# Fitting a nanobody to a response regulator domain

The target is a response regulatory domain-containing protein from Bacteroidota, possibly just one domain of it. All structures and binding effects here are computed rather than measured.

Target: MVLIDDDSLTNIINKRIIQMVNTTIEVVVFTDIEAAEIFLKTADQSGDYLILLDVNFPFSSGWEFLENYQQFHIQSKVIVLSSSIDTYDRDKARKYSMVVDYITKPLSLEMVKEMLYA

Starting nanobody: QVQLQESGGGLVQPGGSLRLSCAASGLTSSPLVSSWYRQAPGKERELVATTKGFGGSIQYADSVKGRFTISRDNAKNTVSLQMNSLKPEDTAVYYCNLGTLSNFKYSDYWGQGTQVTVSS

This is the structural model for those sequences.
């Protein structure tokens, strides 16, 4: 899995929850969109990742990742995480074909179990 | 192995209704994304309706809004498309597309298609 969130504490918590469900899953964490794009450009050869993307960055938009998705030949699917129930962000996320779900933070153990055992 | 079977297609007069159904077998997890696409002769395949995510977010193509309704039954691994007020322009082969998330990996599957013909 790839976690993209500018909040390093959120990334730590989410990584731990994911690893509680599956101790062997690779979890790669980025606090910077550009670093995540560079990693995925070379590592995402066959869509083998699941990307959890926070779109609420204080100095940039996580939406920029979705806009650049095709340019970097990223093939893995995206779940958008947001701290807001704002219908505008949900409606915006719905329009991106690579986005398969929109989830309000915090990430729960039950949500992660559905990703593993569903 | 995963198999998708569409049903409910056929010939119908303009203004009529059809209900398409897609049944999945061999799935190890419930679909995260369930979609209907269509392809008319000489045209590209287009999205008609989709339901995404664990909360079931729904999107329709503008050309079918208010006339078509997508629904799913995760217990039976089926997705349906209710098509009302059908027009000749809706004539196409309709394809079911189901996406699953298992072990943090997304996989998608396609049906073989069902013909819908709207003609007097």
């Amino acid at each position: 899995m790839v976690l993209i969130d500018d909040d390093s504490l959120t990334n730590i918590i989410n990584k731990r929850i994911i690893q509680m469900v599956n101790t062997t899953i690779e979890v790669v964490v980025f606090t910077d969109i550009e670093a995540a794009e560079i990693f995925l450009k070379t590592a995402d050869q066959s869509g083998d990742y699941l990307i959890l993307l926070d779109v609420n960055f204080p100095f940039s938009s996580g939406w920029e990742f979705l806009e650049n998705y095709q340019q970097f030949h990223i093939q893995s699917k995206v779940i958008v995480l947001s701290s807001s129930i704002d219908t505008y962000d949900r409606d915006k996320a719905r329009k991106y074909s690579m986005v398969v779900d929109y989830i309000t933070k915090p990430l729960s153990l039950e949500m992660v179990k559905e990703m593993l055992y569903a | 192995q995963v198999q998708l079977q569409e049903s409910g297609g056929g010939l119908v007069q303009p203004g009529g209704s059809l209900r398409l159904s897609c049944a999945a077998s061999g799935l190890t997890s419930s679909p995260l994304v369930s979609s209907w696409y269509r392809q008319a002769p000489g045209k590209e395949r287009e999205l008609v309706a989709t339901t995404k995510g664990f909360g079931g977010s729904i999107q329709y193509a503008d050309s079918v809004k208010g006339r078509f309704t997508i629904s799913r039954d995760n217990a039976k691994n089926t997705v349906s498309l209710q098509m009302n007020s059908l027009k000749p322009e809706d004539t196409a082969v309709y394809y079911c597309n189901l996406g699953t998330l298992s072990n943090f990996k997304y996989s998608d599957y396609w049906g073989q298609g069902t013909q819908v013909t709207v003609s007097s």

Numbering is sequential along each chain, with no antibody scheme. The binder's CDR1 rests on the target's Val100, Asp101 and Ala118. CDR2 hydrogen-bonds to the stretch from Arg94 to Asp101, while CDR3 sets Phe104 in a largely hydrophobic pocket. Each variant changes binder residues in the current lead, initially this design.

## CDR1 and CDR2

Problem: Classify the predicted effect of Ser30 to Arg with Leu32 to Ile: enhancing, neutral or detrimental?

Solution: Enhancing, and both are carried forward. Position 30 still only grazes the target's Ala118, and Ile32 keeps the target's Asp101 but loses Val100. The binder's Phe104 gains the target's Leu50, though these small shifts hardly explain the improvement.

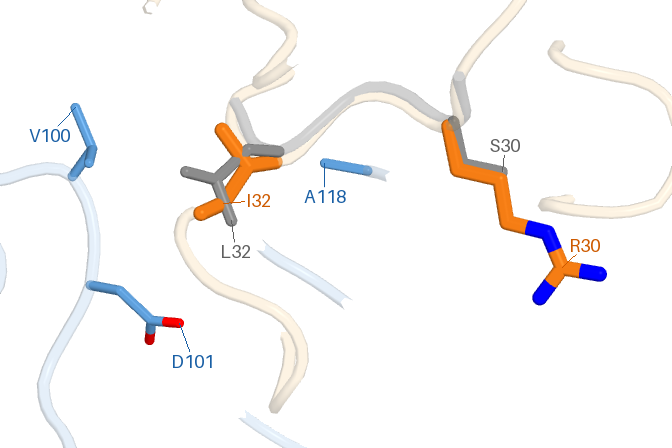
Ser30 to Arg and Leu32 to Ile near target Val100, Asp101 and Ala118, with old side chains gray, new ones orange and target residues blue. These views use one predicted model apiece and draw its polar contacts as dashes; only those that persist from model to model count as bonds in the text.

Problem: Do Phe54 to His and Ser57 to Glu favour or disfavour binding?

Solution: They strongly favour predicted binding, and both join the lead. His54 keeps Phe's backbone hydrogen bond to the target's Asp101, adds a side-chain bond to it and packs against Met115. Glu57 trades serine's hydrogen bond with the target's Arg94 for packing there and a salt bridge to Arg90. Both plausibly suit this charged surface.

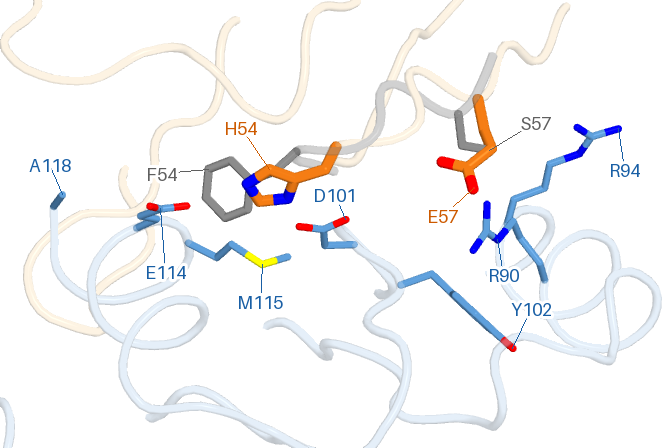
Phe54 to His and Ser57 to Glu near target Arg90, Arg94, Asp101 and Met115.

## The CDR3 pocket and neighbouring loops

Problem: Do Ile58 to Asn and Phe104 to Tyr compromise binding relative to the current lead?

Solution: Yes, severely in the prediction, which finds no reliable pose. Ile58 only brushes the target's Arg94, whereas Phe104 nestles among its Met1, Ile18, Val21, Ile25, Val112 and Leu116. Burying a hydroxyl there may be costly.

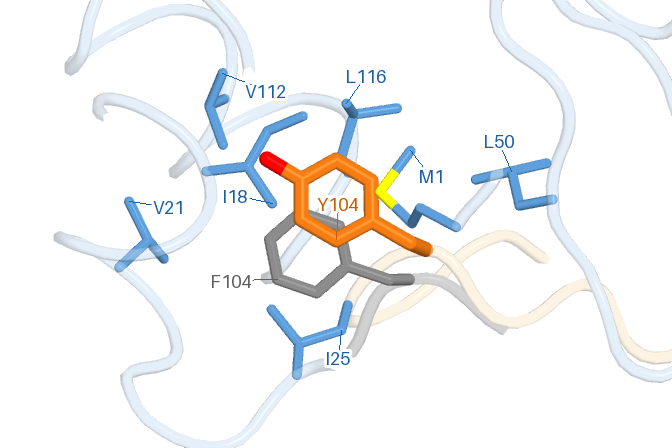
Phe104 to Tyr, overlaid on the earlier pose, among target Met1, Ile18, Ile25 and Leu116.

Problem: Is the variant with Ile32 to Leu, Leu101 to Phe and Asn103 to Gly a stronger binder?

Solution: No, it is predicted to be far weaker, without a dependable placement. In the lead, Ile32 touches the target's Val100, Leu101 meets its Leu50 and Leu116, and Asn103 hydrogen-bonds to its Asn22. Glycine cannot make that side-chain bond, and Phe may crowd the leucines.

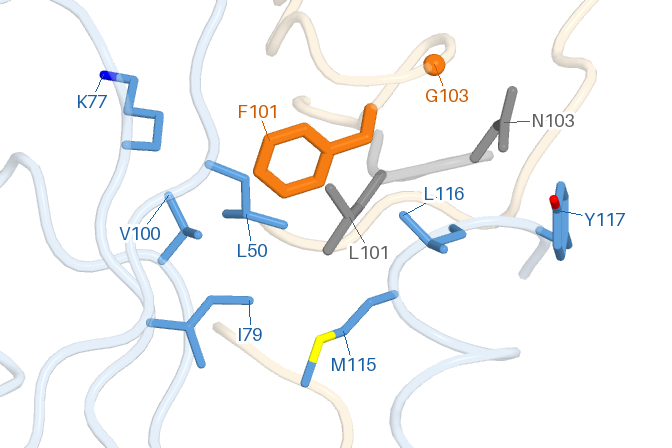
Leu101 to Phe and Asn103 to Gly near target Leu50, Leu116 and Tyr117.

Problem: Are His54 to Phe and Glu57 to Asp enhancing, neutral or detrimental?

Solution: Strongly detrimental to predicted affinity. Phe54 loses the hydrogen bonds to the target's Asp101 and leans on Glu114 and Ala118. The shorter Asp57 pairs with the target's Arg94 in place of Arg90, so keeping a salt bridge is apparently not enough.

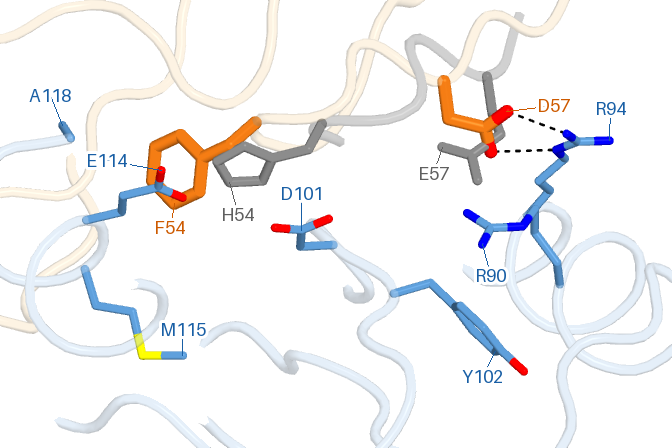
His54 to Phe and Glu57 to Asp near target Arg90, Arg94, Asp101 and Glu114.

Problem: Do Gly53 to Arg and Leu101 to Gln favour or disfavour binding?

Solution: They heavily disfavour it in the model, leaving the pose unresolved. Gly53 bonds backbone to backbone with the target's Val100, perhaps leaving no room for arginine. Gln would also put a polar amide against the target's Leu50 and Leu116.

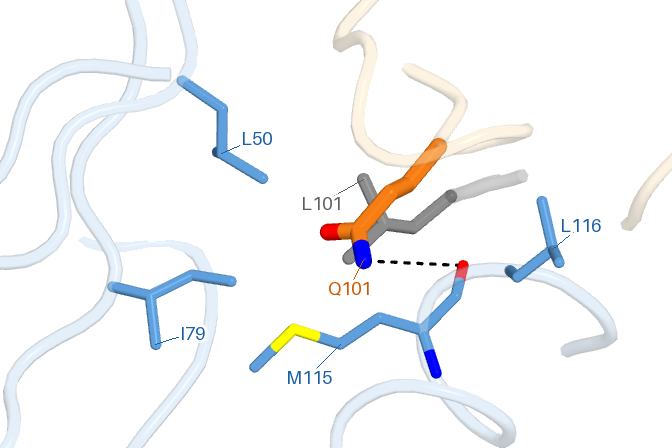
Leu101 to Gln near target Leu50, Ile79 and Leu116.

Problem: Do Ile58 to His and Tyr106 to Phe compromise binding?

Solution: Yes, predicted binding falls sharply and no trustworthy complex emerges. Ile58 is peripheral, and Phe retains the ring that Tyr106 lays against the target's Lys77 and Val100, so the contacts leave this result unexplained.

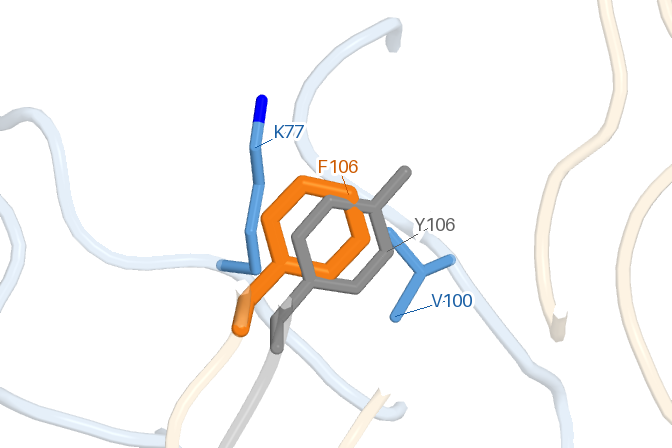
Tyr106 to Phe beside target Lys77 and Val100.

Problem: Does Val33 to Thr with Gly53 to Asp make a stronger binder?

Solution: No, a much weaker one is predicted, with no settled pose. Both original residues meet the target's Val100. Thr makes a hydrophobic contact more polar, while Asp could disturb the backbone pairing and repel the target's Asp101.

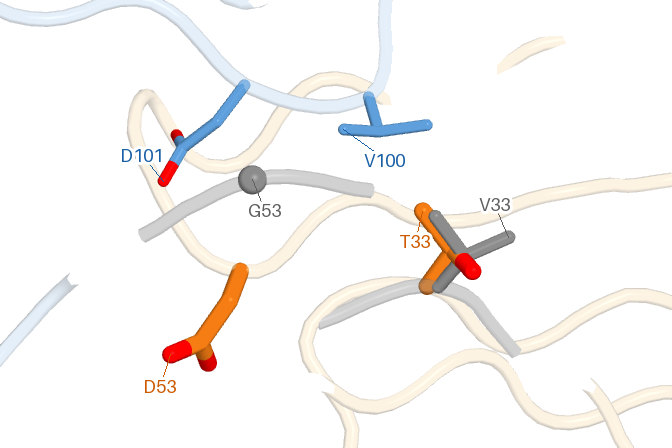
Val33 to Thr and Gly53 to Asp, overlaid on the earlier pose, near target Val100 and Asp101.

## Around the target's Val100 and Asp101

Problem: How would you classify His54 to Phe with Glu57 to Asn?

Solution: As highly detrimental to computed affinity. Phe54 again gives up the bonds to the target's Asp101, and neutral Asn57 touches its Arg90 without a salt bridge. A new bridge from the binder's Arg30 to the target's Glu114 does not appear to compensate.

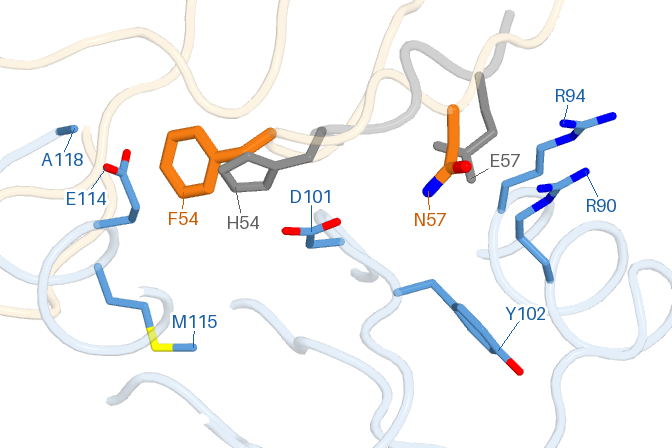
His54 to Phe and Glu57 to Asn near target Arg90, Asp101 and Glu114.

Problem: Do Ile32 to Thr and Ile58 to Val favour or disfavour binding?

Solution: They disfavour predicted binding. Position 32 moves from the target's Val100 to Asp101, while position 58 still skims Arg94. The binder's Gly53 loses its backbone bond to the target's Val100, which may account for some of the decline.

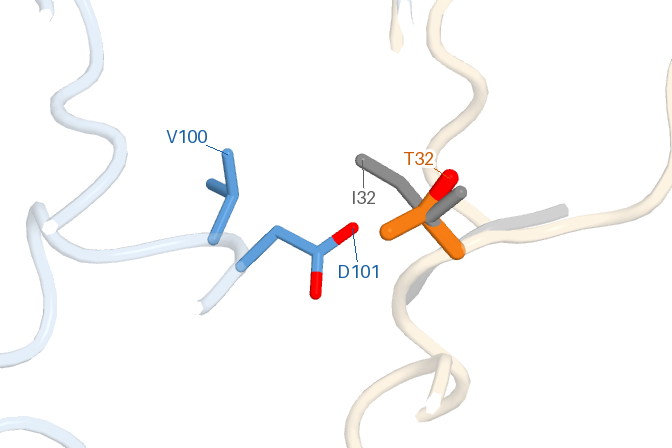
Ile32 to Thr near target Val100 and Asp101.

## The CDR3 tip

Problem: Do Val33 to Leu, Asn103 to Pro and Phe104 to Leu compromise binding?

Solution: Yes, badly by prediction, and the nanobody cannot be placed reliably. Proline lacks a backbone NH and could disrupt Asn103's pairing with the target's Leu116 and Tyr117. Leu104 may underfill the pocket, and Leu33 may crowd the target's Val100.

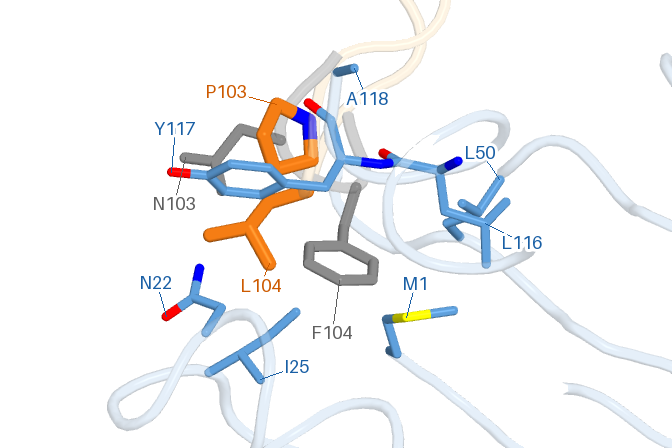
Asn103 to Pro and Phe104 to Leu, overlaid on the earlier pose, near target Asn22, Leu116 and Tyr117.

Problem: Is the variant with Ser102 to Asn and Phe104 to Trp a stronger binder?

Solution: No, it is modelled as far weaker. Asn102 loses serine's hydrogen bond to the target's Tyr117 backbone. Trp104 reaches the target's Leu50 but loses Ile18, Val21 and Val112, suggesting the larger ring fits poorly. The binder's Asn103 also lets go of the target's Asn22.

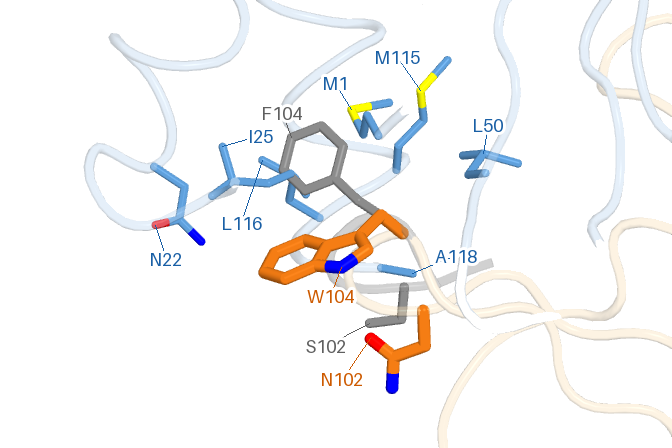
Ser102 to Asn and Phe104 to Trp near target Asn22, Ile25, Leu50 and Leu116.

## The charged helix and the rim

Problem: Are Gly55 to Asp, Glu57 to Trp and Ser102 to Arg together enhancing, neutral or detrimental?

Solution: Enhancing in the prediction, and all three enter the lead. Where glycine had no lasting contact, Asp55 bridges to the target's Arg90 and Arg94, despite the like charge of nearby Asp101. Trp57 gives up Glu's salt bridge, but hydrogen-bonds to the target's Asp91 and lies against Arg94 and Lys95. These gains plausibly outweigh Arg102's loss of the bond to the target's Tyr117.

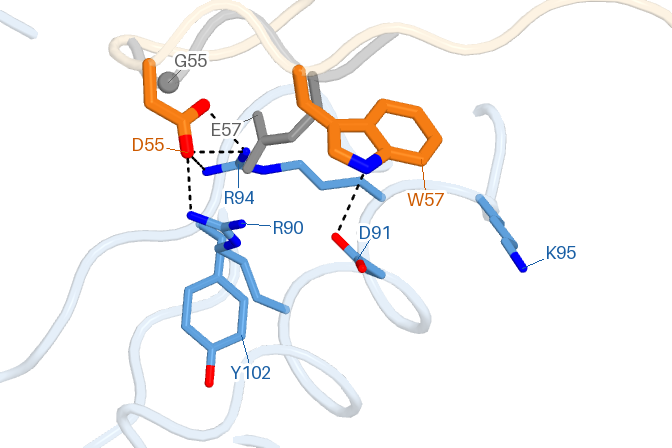
Gly55 to Asp and Glu57 to Trp near target Arg90, Asp91, Arg94 and Lys95.

Problem: Do His54 to Phe and Trp57 to Asn favour or disfavour binding?

Solution: They greatly disfavour computed binding. Phe54 forfeits the bonds to the target's Asp101, and Asn57 keeps Arg94 but loses Asp91 and Lys95. CDR3 also loses some backbone pairing with the target.

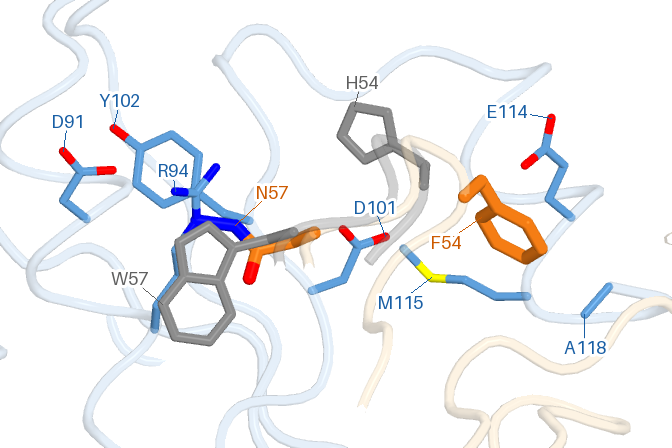
His54 to Phe and Trp57 to Asn near target Asp91, Arg94 and Asp101.

Problem: Do Lys105 to Arg and Asp108 to Glu compromise binding?

Solution: No, predicted binding roughly matches the current lead, which stays. Both substitutions preserve charge at positions without persistent contacts, and Arg105 merely grazes the target's Asp48.

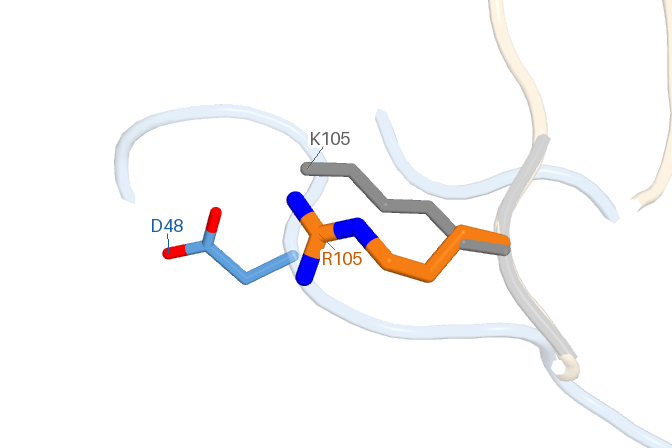
Lys105 to Arg near target Asp48.

Problem: Does Lys52 to Trp with His54 to Tyr make a stronger binder?

Solution: No, it is predicted to be much weaker, and the pose moves. Trp52 packs broadly but loses lysine's hydrogen bonds to the target backbone at Arg94, Tyr96 and Val99. Tyr54 keeps the backbone bond to the target's Asp101 but not the side-chain one. Extra packing seems a poor replacement for these polar anchors.

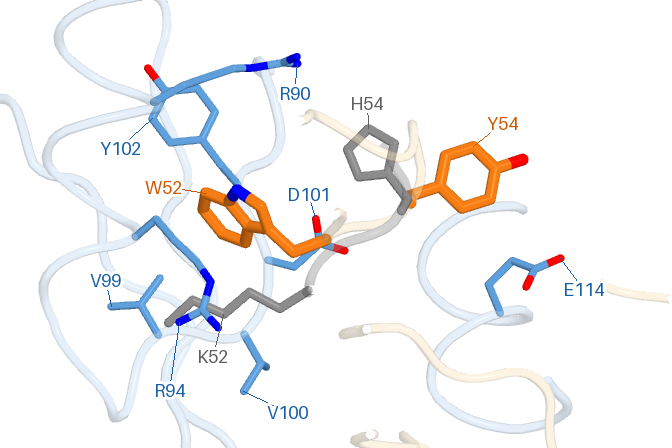
Lys52 to Trp and His54 to Tyr near target Arg94, Val99, Asp101 and Glu114.

## What this target wants

The best design carries Arg30, Ile32, His54, Asp55, Trp57 and Arg102. It has a confidently modelled interface and is predicted to bind far better than the start.

Final nanobody: QVQLQESGGGLVQPGGSLRLSCAASGLTSRPIVSSWYRQAPGKERELVATTKGHDGWIQYADSVKGRFTISRDNAKNTVSLQMNSLKPEDTAVYYCNLGTLRNFKYSDYWGQGTQVTVSS

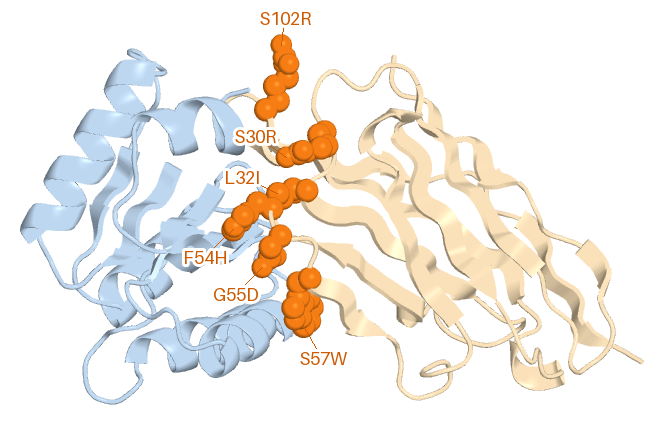
The final complex, with the target pale blue, the binder pale orange and side chains changed from the start as orange spheres.

Because substitutions came in groups, individual preferences are inferences. In CDR2, the predictions favour Lys52 bonding to the target backbone, a compact Gly53 against the target's Val100, and His54 donating a hydrogen bond to its Asp101. The target's charged helix seems best served by an acid at binder position 55 with a broad, hydrogen-bonding Trp at 57.

In CDR3, they favour Phe104 in the hydrophobic pocket, an aliphatic Leu101 against the target's Leu50, and Asn103 bonding to its Asn22 and nearby backbone. The binder's Val33 and Tyr106 are worth keeping against the target's Val100.

The predictions discourage charged side chains at binder position 53, Phe or Tyr at 54, Trp at 52, added polarity at 33 or 101, Gly or Pro at 103, and a larger, smaller or more polar residue at 104.